Reading the interface between a nanobody and an aspartate carbamoyltransferase chain

The surface covered by the binder was largely helical and mixed in character, with charged and polar side chains beside a small greasy patch and an adjoining acidic loop. It belonged to the aspartate carbamoyltransferase catalytic chain from Burkholderiaceae, and the sequence used may represent only one domain. All structures and binding outcomes here were computer predictions, not measurements.

Target sequence: MASNMKLFRATQQTLLREAMSQLEMTREEFAARLSVSRRTLDKWLLPSESSDFRALPEMGRAYIQEILTWHSVDSSASNR

Starting binder, a 124-residue nanobody: QVQLVESGGGLVQAGDSLRLACAASGITLSEYDAGWFRQAPGKEREYIARITFILGRTYYADSVKGRYTISRDNAKNTAYLQMNSLKPEDTANYYCAAALSPGKGYKVEGWEYWGQGTQVTVSS

The predicted pose of the binder on its target:
């Protein structure tokens, strides 16, 4: 619960970075997991002040949070 | 310029505990994943532990699980490795590392900044 609250309020850049870190994924792998191009993922990671910044769609944010919820359950069994 | 400086290494007896510290400058370590690796003479650098930057999730190599604890103190800009029940096989040079996104965190290739290492020697 506390972990979900931090991710729920996180910036999109924070959410994406924490997800990639916990899932042990490169940007290429994570973009593939989200069914987007590497270029789209890179724009989601830009600072919100950047002219090339692209907002993460709300459904995309929810999906990442759900992946992390499921991964957290599995990682308790095979943590490395 | 970014620096990670490990400290706390030394010569100890089997069964002893030791706490390593990794003081960071030039970056705000709380914005980075932190990790610990070690390297014994003639061997490749071995993953030990990592901690994620926002949620502080911790992960360990099987060889140290249950004996080692990674942590950090954001106010001191420092990461720690608590090592308990030390064995002669733990003798190595211990390195801390930091990365914004390490990818495969158990591999060395994902880590951006590295310290120079601190030697831990465990005598039987």

Residues were numbered sequentially along each chain, not by an antibody scheme. The binder's CDR2 loop lay against the target helix bearing Thr14, Arg17, Glu18 and Ser21, while CDR1 and CDR3 added contacts along that helix and around target Glu24. Each trial mutated the binder and was compared with the working design, meaning the best design up to that point.

After the first mutation, Tyr106 to Glu in CDR3, the binder was predicted to show a large loss in affinity. The tyrosine had packed on target Glu24 and Arg80, and the variant had no reliable bound structure. Glutamate removed the ring and probably brought a repelling charge close to Glu24.

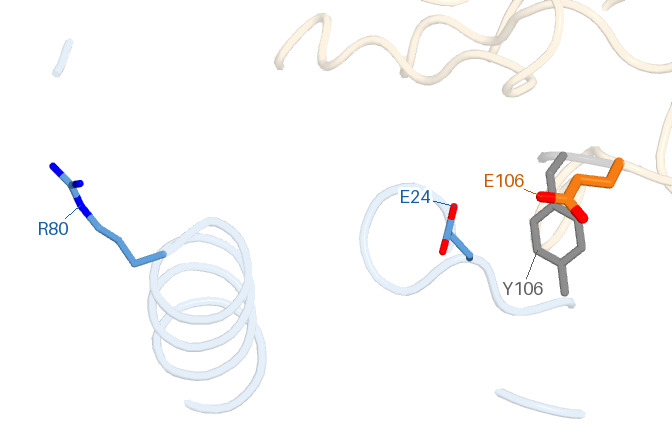
Tyr106 to Glu beside target Glu24 and Arg80; in the close-ups, the old side chain is gray, the new one orange and the target's residues blue. Each close-up shows one of several predicted models, with close polar atoms joined by dashes; the text goes by what most predictions agree on, which may be fewer bonds.

The next trial combined Arg50 to Tyr, Leu100 to Ile and Tyr106 to Arg, which greatly worsened predicted binding. Arg50, in CDR2, had made a salt bridge with target Glu24 and a hydrogen bond to the backbone of target Ser21. Leu100, in CDR3, had packed on target Arg17. Tyrosine could not supply the salt bridge, but with three changes and no dependable model of the complex, the cause remained open.

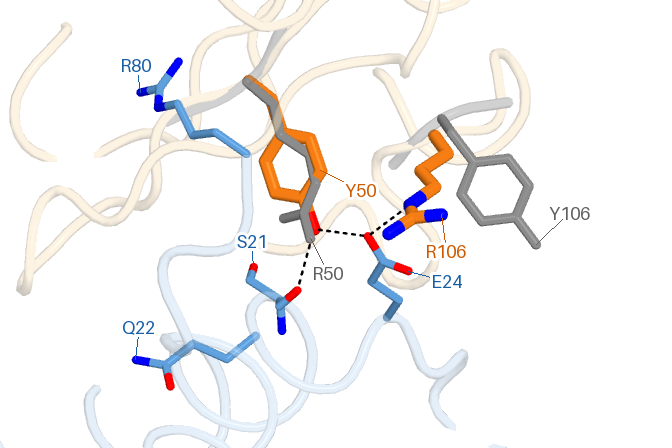
Arg50 to Tyr and Tyr106 to Arg, with target Ser21, Gln22, Glu24 and Arg80.

Following Leu100 to Gln alone, the target was expected to be bound less well than by the working design. Leucine had both packed on target Arg17 and hydrogen-bonded to it through the backbone. Glutamine's placement was uncertain, but a polar amide may have been a poorer partner for the hydrocarbon part of the arginine.

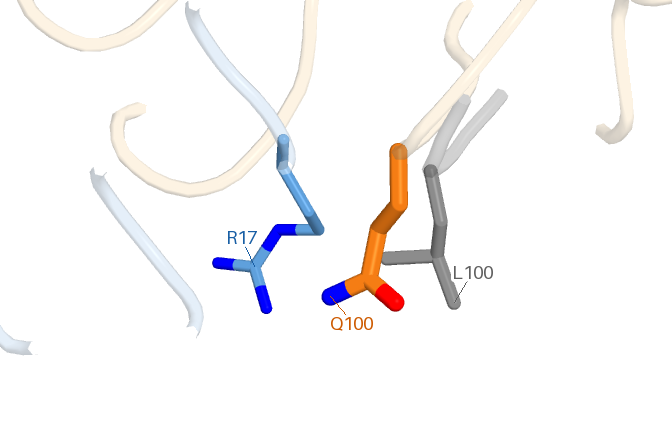
Leu100 to Gln beside target Arg17.

The variant with Phe53 to Leu, Ile54 to Met and Tyr59 to Asp, all in CDR2, was modelled as a weaker binder. Phe53 had covered target Thr14, Arg17 and Glu18, Ile54 had packed on Thr14 and Glu18, and Tyr59 had rested on target Asn79 and Arg80. No convincing complex emerged. Losing two aromatic rings plausibly reduced packing, though no mutation could be singled out.

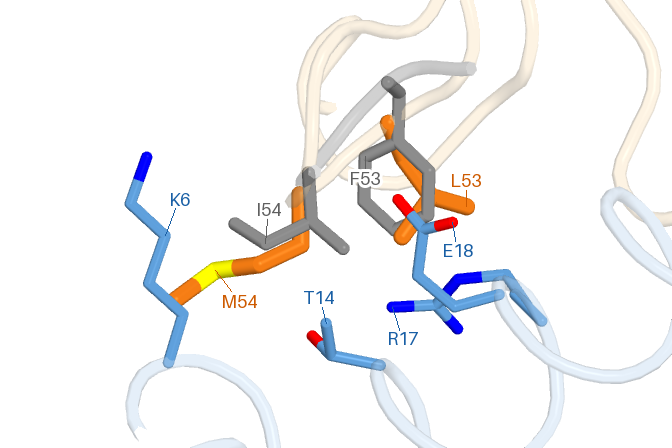
Ile54 to Met and Phe53 to Leu, with target Lys6, Thr14, Arg17 and Glu18.

As for Thr52 to Asn, Leu55 to Ile and Ser101 to Ile, the binder ended up with far weaker predicted binding. In CDR2, Thr52 had hydrogen-bonded to target Glu18, and Leu55 had packed on target Ser3, Lys6, Leu7 and Glu18. Ser101, in CDR3, had only grazed target Met20. The variant could not be placed with confidence, so a disturbed hydrogen bond or crowding at 101 remained conjecture.

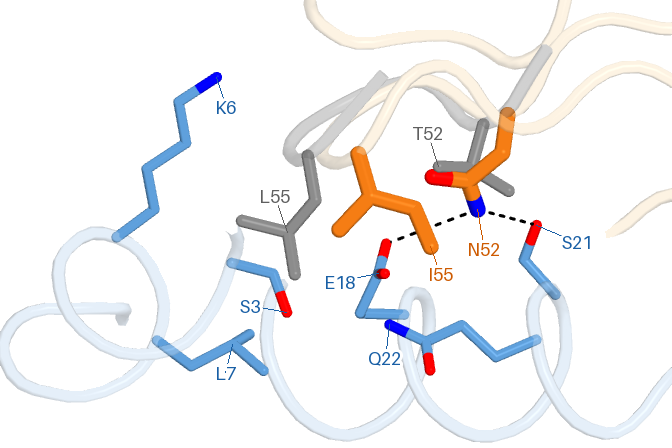
Leu55 to Ile and Thr52 to Asn, with target Ser3, Lys6, Leu7, Glu18, Ser21 and Gln22.

After Tyr106 to Leu, the computed affinity fell sharply. No trustworthy arrangement replaced the tyrosine's packing on target Glu24 and Arg80. Since an uncharged substitute had now fared as poorly as glutamate, repulsion could not be the whole explanation, and the broad ring itself probably mattered.

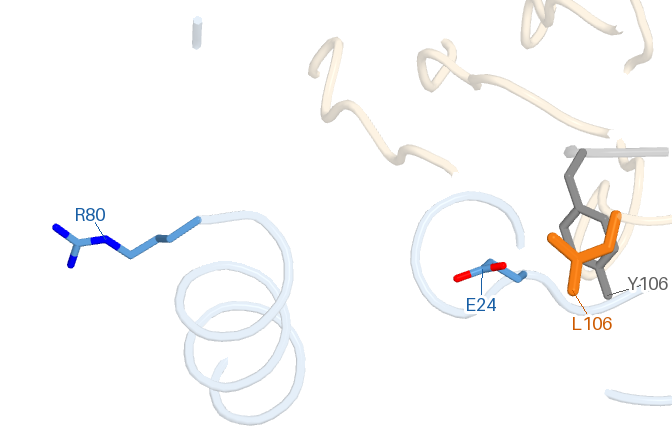
Tyr106 to Leu beside target Glu24 and Arg80.

Next came Leu55 to Phe, which worsened predicted binding. Leucine had fitted among target Ser3, Lys6, Leu7 and Glu18, whereas the variant's binding position was unresolved. The site may have been too confined for a rigid aromatic ring.

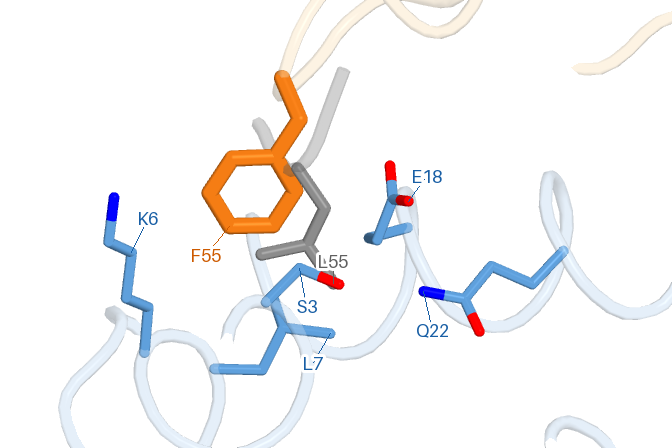
Leu55 to Phe among target Ser3, Lys6, Leu7, Glu18 and Gln22.

Following Asp33 to Thr, Leu55 to Val and Lys104 to Arg, the target was predicted to be bound much less well. Asp33, in CDR1, had hydrogen-bonded to target Ser21. Lys104, in CDR3, had bonded to the backbone of target Glu24 and formed a salt bridge with target Glu29. Either polar contact might have suffered from a change in reach, but without a credible complex these effects could not be separated from the shortening at 55.

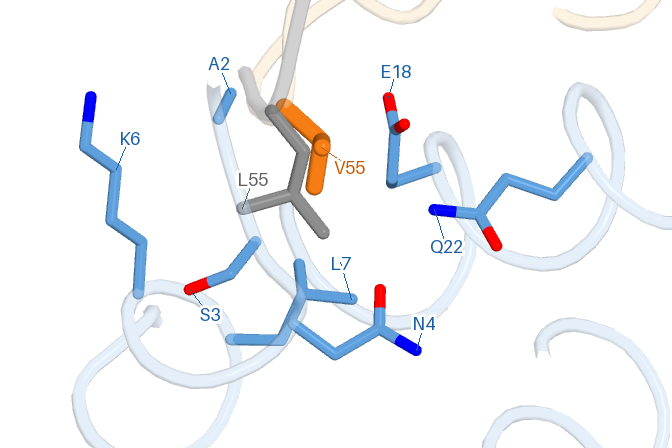
Leu55 to Val among target Ala2, Ser3, Asn4, Lys6, Leu7, Glu18 and Gln22.

The variant Arg57 to Lys, in CDR2, behaved in the model as an improved binder. Arginine had hydrogen-bonded to target Ser3 and Ser72 and packed on target Gln22. Lysine kept the packing and bonded to the Ser72 backbone. Nearby, binder Leu55 gained a backbone hydrogen bond to target Glu18 but lost contact with Lys6. Binder Tyr59 left target Arg80, and binder Asp33 came close to the like charge of Glu18. These mixed changes gave no clear explanation, although the slimmer lysine may have let the loop settle better. This variant became the working design.

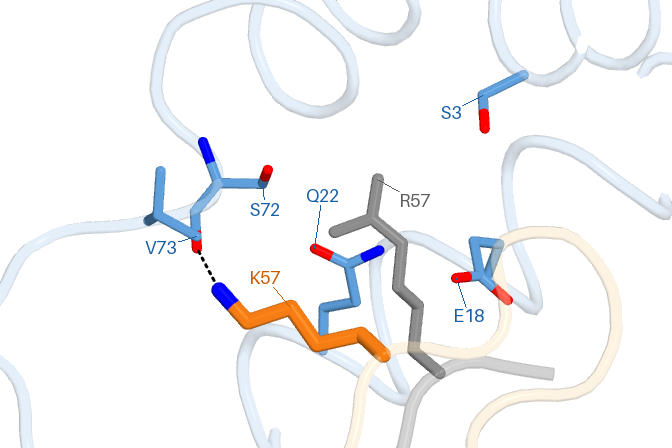
Arg57 to Lys with target Ser3, Glu18, Gln22, Ser72 and Val73.

As for Leu55 to Ile on its own, the binder ended up with better predicted binding. Isoleucine still packed on target Ser3, Leu7 and Glu18, although its backbone bond to Glu18 disappeared, as did the bond from binder Lys57 to target Ser72. The contacts thus did not explain the gain; branching nearer the backbone may simply have suited the site. The earlier triple variant containing this mutation had evidently been a poor guide to it. Ile55 joined Lys57 in the working design.

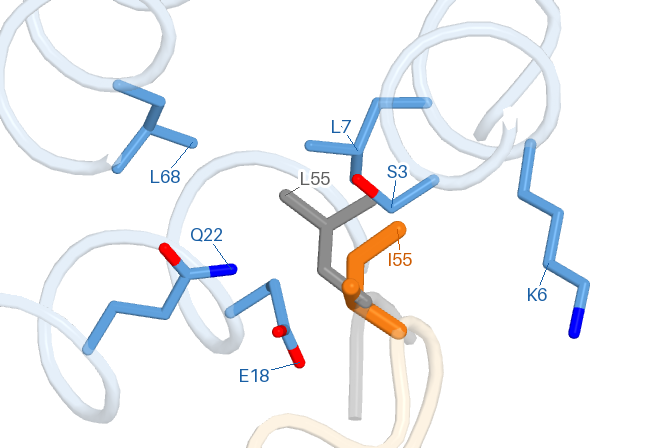
Leu55 to Ile with target Ser3, Lys6, Leu7, Glu18, Gln22 and Leu68.

After Phe53 to Ser, the binder was predicted to show a large drop in affinity. The ring had spanned target Thr14, Arg17 and Glu18, whereas serine only brushed Glu18. Binder Glu31 and Leu100 both lost their backbone hydrogen bonds to Arg17, and a restored bond from binder Ile55 to Glu18 did not compensate. The ring therefore seemed to hold the arginine in position for other partners, besides providing packing of its own.

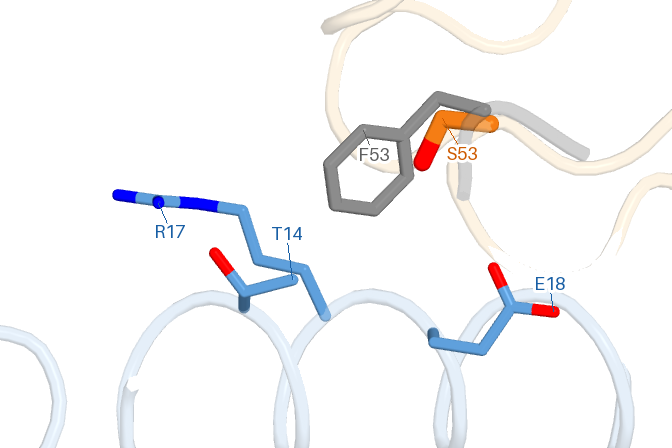
Phe53 to Ser beside target Thr14, Arg17 and Glu18.

Another trial made Gly103 to Ser in CDR3, which greatly weakened computed binding. Glycine had lain lightly against target Met20, Glu24, Met25 and Thr26. Serine packed on Thr26 and formed a backbone-to-backbone hydrogen bond with Met25, so the contacts alone would have suggested a gain. The loop may have needed glycine's small size or its freedom to adopt unusual backbone angles.

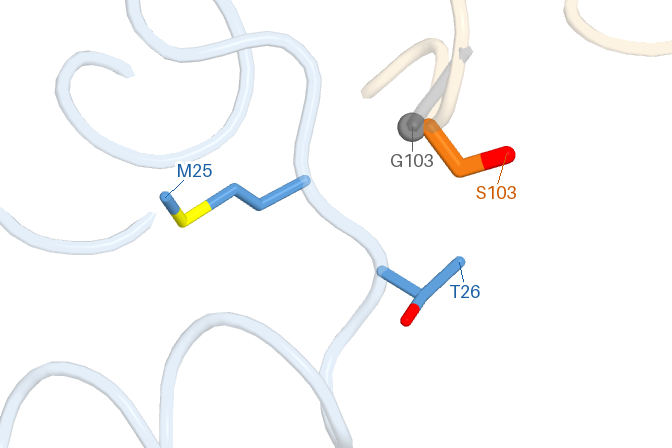
Gly103 to Ser beside target Met25 and Thr26.

Following Ile55 to Tyr, Leu100 to Phe and Lys104 to Arg, the target was expected to be bound far less well. These positions had served the patch around target Leu7, target Arg17 and the acidic site at target Glu29, respectively. No reliable complex was obtained. Crowding by tyrosine would agree with the earlier phenylalanine result at 55, but was not isolated here.

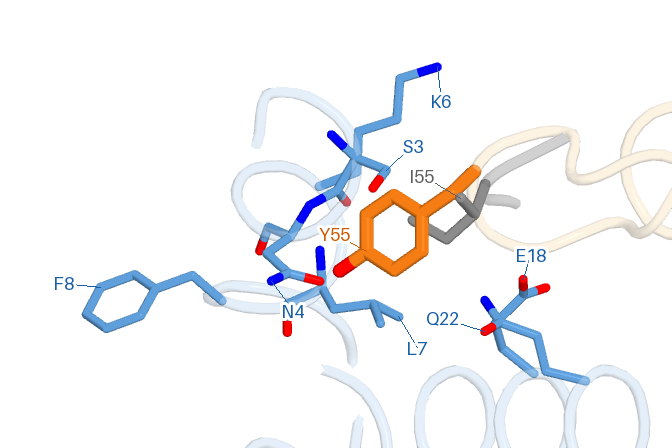
Ile55 to Tyr, laid onto the earlier design's pose, with target Ser3, Asn4, Lys6, Leu7, Phe8, Glu18 and Gln22.

The variant Gly103 to Asp was modelled as a severely compromised binder. Aspartate packed on target Thr26, where glycine had made only glancing contact. Its charge may have been unwelcome near target Glu24 and Glu29, but neutral serine had also done badly, so the loss of glycine was the likelier common cause.

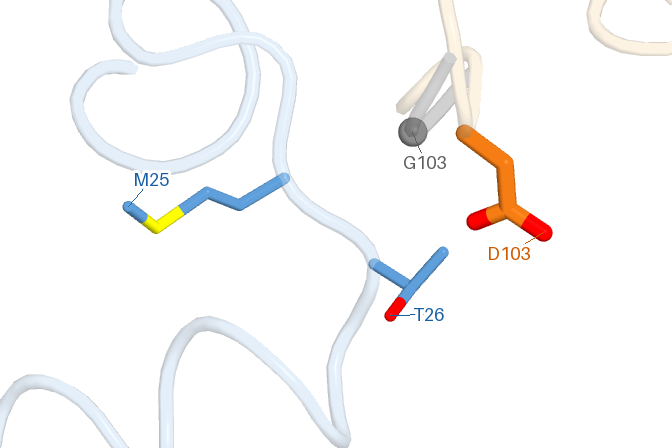
Gly103 to Asp beside target Met25 and Thr26.

As for Arg50 to Lys, Lys104 to Leu and Tyr106 to Leu, predicted binding ended up much worse. All three original residues had engaged target Glu24, and Arg50 had also bonded to both the side chain and backbone of target Ser21. Leucine at 104 could not form a salt bridge to target Glu29. The complex was poorly defined, and Tyr106 to Leu had already been very costly alone, so little could be concluded about the other two.

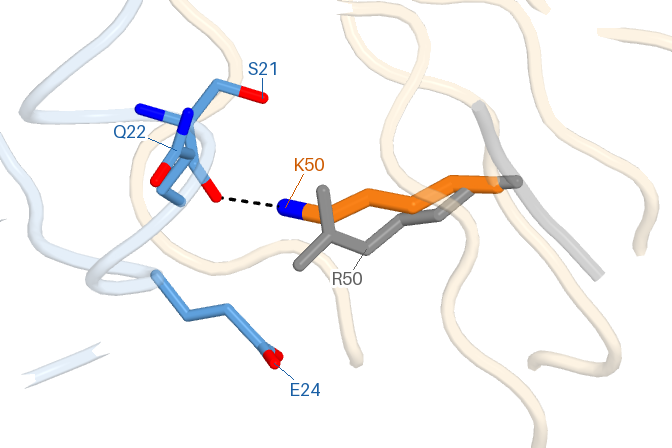
Arg50 to Lys with target Ser21, Gln22 and Glu24.

After Leu100 to Gly, the binder showed a loss in predicted affinity. The backbone hydrogen bond to target Arg17 survived, but the packing against it vanished. Together with the glutamine result, this suggested that nonpolar bulk contributed something beyond the backbone bond.

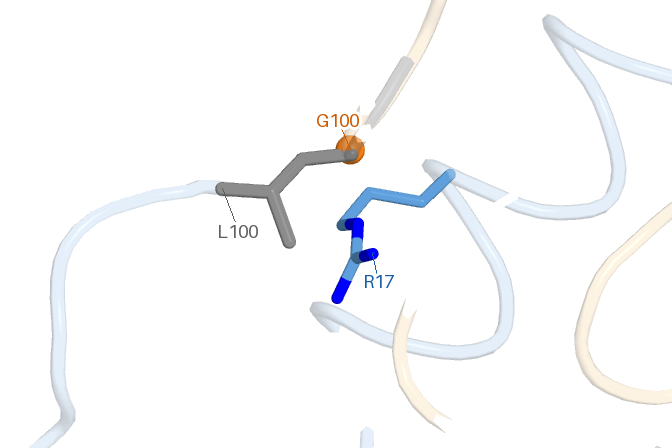
Leu100 to Gly beside target Arg17.

A further trial combined Arg50 to Tyr, Ile54 to Arg and Leu100 to Ala, which greatly worsened modelled binding. It removed the charge paired with target Glu24, put a charge where isoleucine had packed on target Thr14, and trimmed the side chain against target Arg17. Any of these could have contributed, and the variant gave no dependable structure to distinguish them.

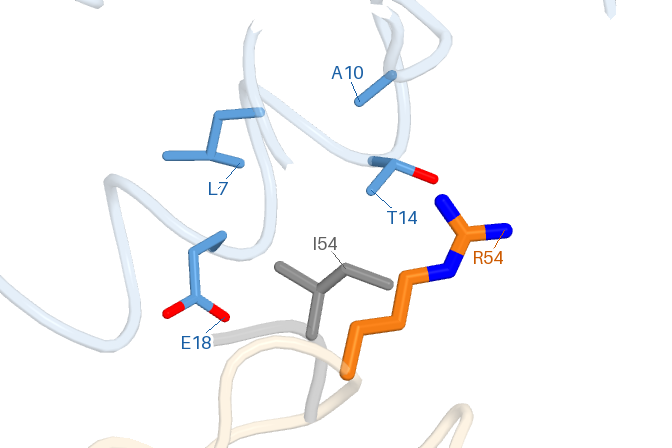
Ile54 to Arg, laid onto the earlier design's pose, with target Leu7, Ala10, Thr14 and Glu18.

Following Phe53 to Trp, Leu100 to Thr and Ser101 to Gly, the target was predicted to be bound much more weakly. Both Phe53 and Leu100 had packed on target Arg17, while Ser101 had scarcely reached target Met20. Enlarging one partner of the arginine and shrinking the other may have spoiled the fit, though the new geometry was uncertain.

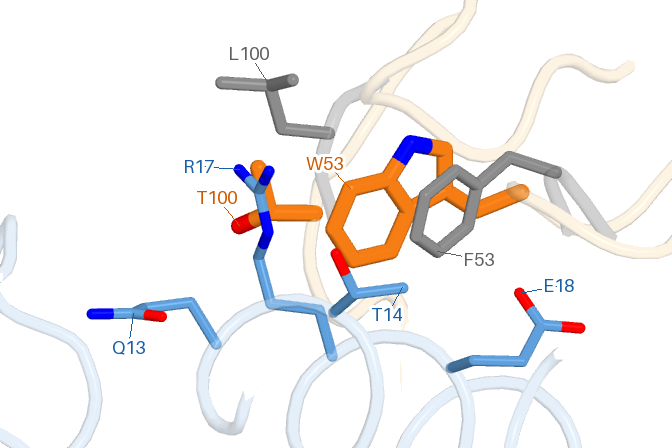
Phe53 to Trp and Leu100 to Thr, with target Gln13, Thr14, Arg17 and Glu18.

The variant with Ile55 to Val, Leu100 to Phe and Lys107 to Arg behaved in the model as an improved binder. Valine kept the packing on target Ser3, Leu7 and Glu18 and regained the backbone bond to Glu18, while binder Ile54 now also packed on Leu7. Phenylalanine preserved both kinds of contact with target Arg17. Position 107, in CDR3, had no consistent target contact before or after. The smaller valine may have let CDR2 sit closer, but the gain belonged to the combination, and all three mutations were kept.

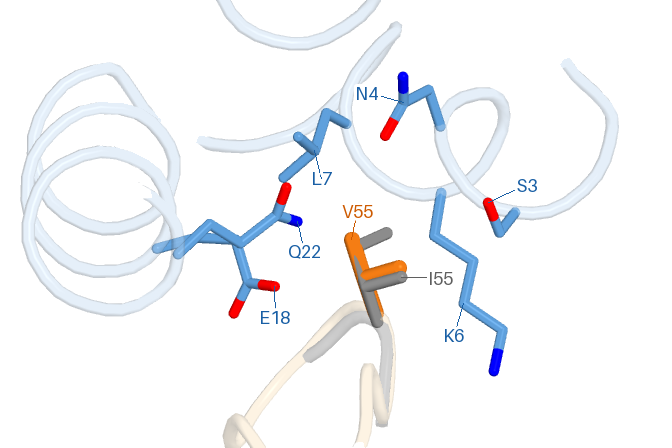
Ile55 to Val among target Ser3, Asn4, Lys6, Leu7, Glu18 and Gln22.

That variant was the best overall. It differed from the start by Leu55 to Val, Arg57 to Lys, Leu100 to Phe and Lys107 to Arg, and it was predicted to bind far better, through a confidently modelled interface.

Final binder sequence: QVQLVESGGGLVQAGDSLRLACAASGITLSEYDAGWFRQAPGKEREYIARITFIVGKTYYADSVKGRYTISRDNAKNTAYLQMNSLKPEDTANYYCAAAFSPGKGYRVEGWEYWGQGTQVTVSS

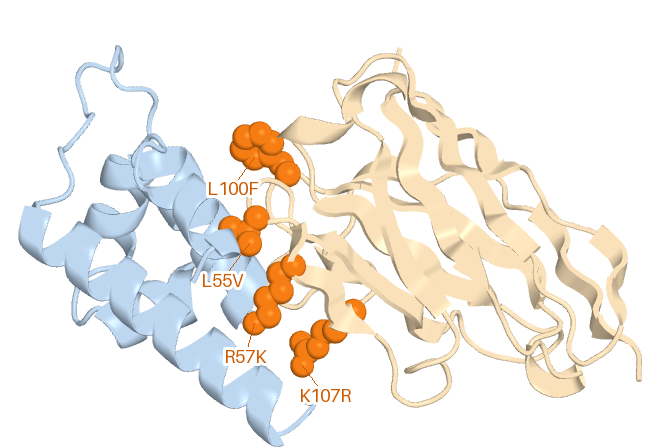
The whole final complex, with the target pale blue, the binder pale orange and the side chains that differ from the start as orange spheres.

For this target, the predictions favored a binder that surrounded target Arg17 and Glu18 with nonpolar packing and backbone hydrogen bonds. This called for phenylalanine at binder position 53 and a substantial hydrophobic residue, leucine or phenylalanine, at 100. Toward target Leu7, they favored a compact branched residue at 55, isoleucine or valine, and lysine over arginine at 57 beside target Gln22. Around target Glu24, they favored tyrosine at 106 and glycine at 103.

The best design also retained the salt bridges from binder Arg50 and Lys104 to target Glu24 and Glu29, and the hydrogen bonds from binder Asp33, Thr52 and Ile54 to target Ser21 and Glu18, although these binder positions were never tested singly. The predictions argued against an aromatic ring at 55, a small polar residue at 53, glutamine or glycine at 100, an added side chain at 103, and loss of the ring at 106.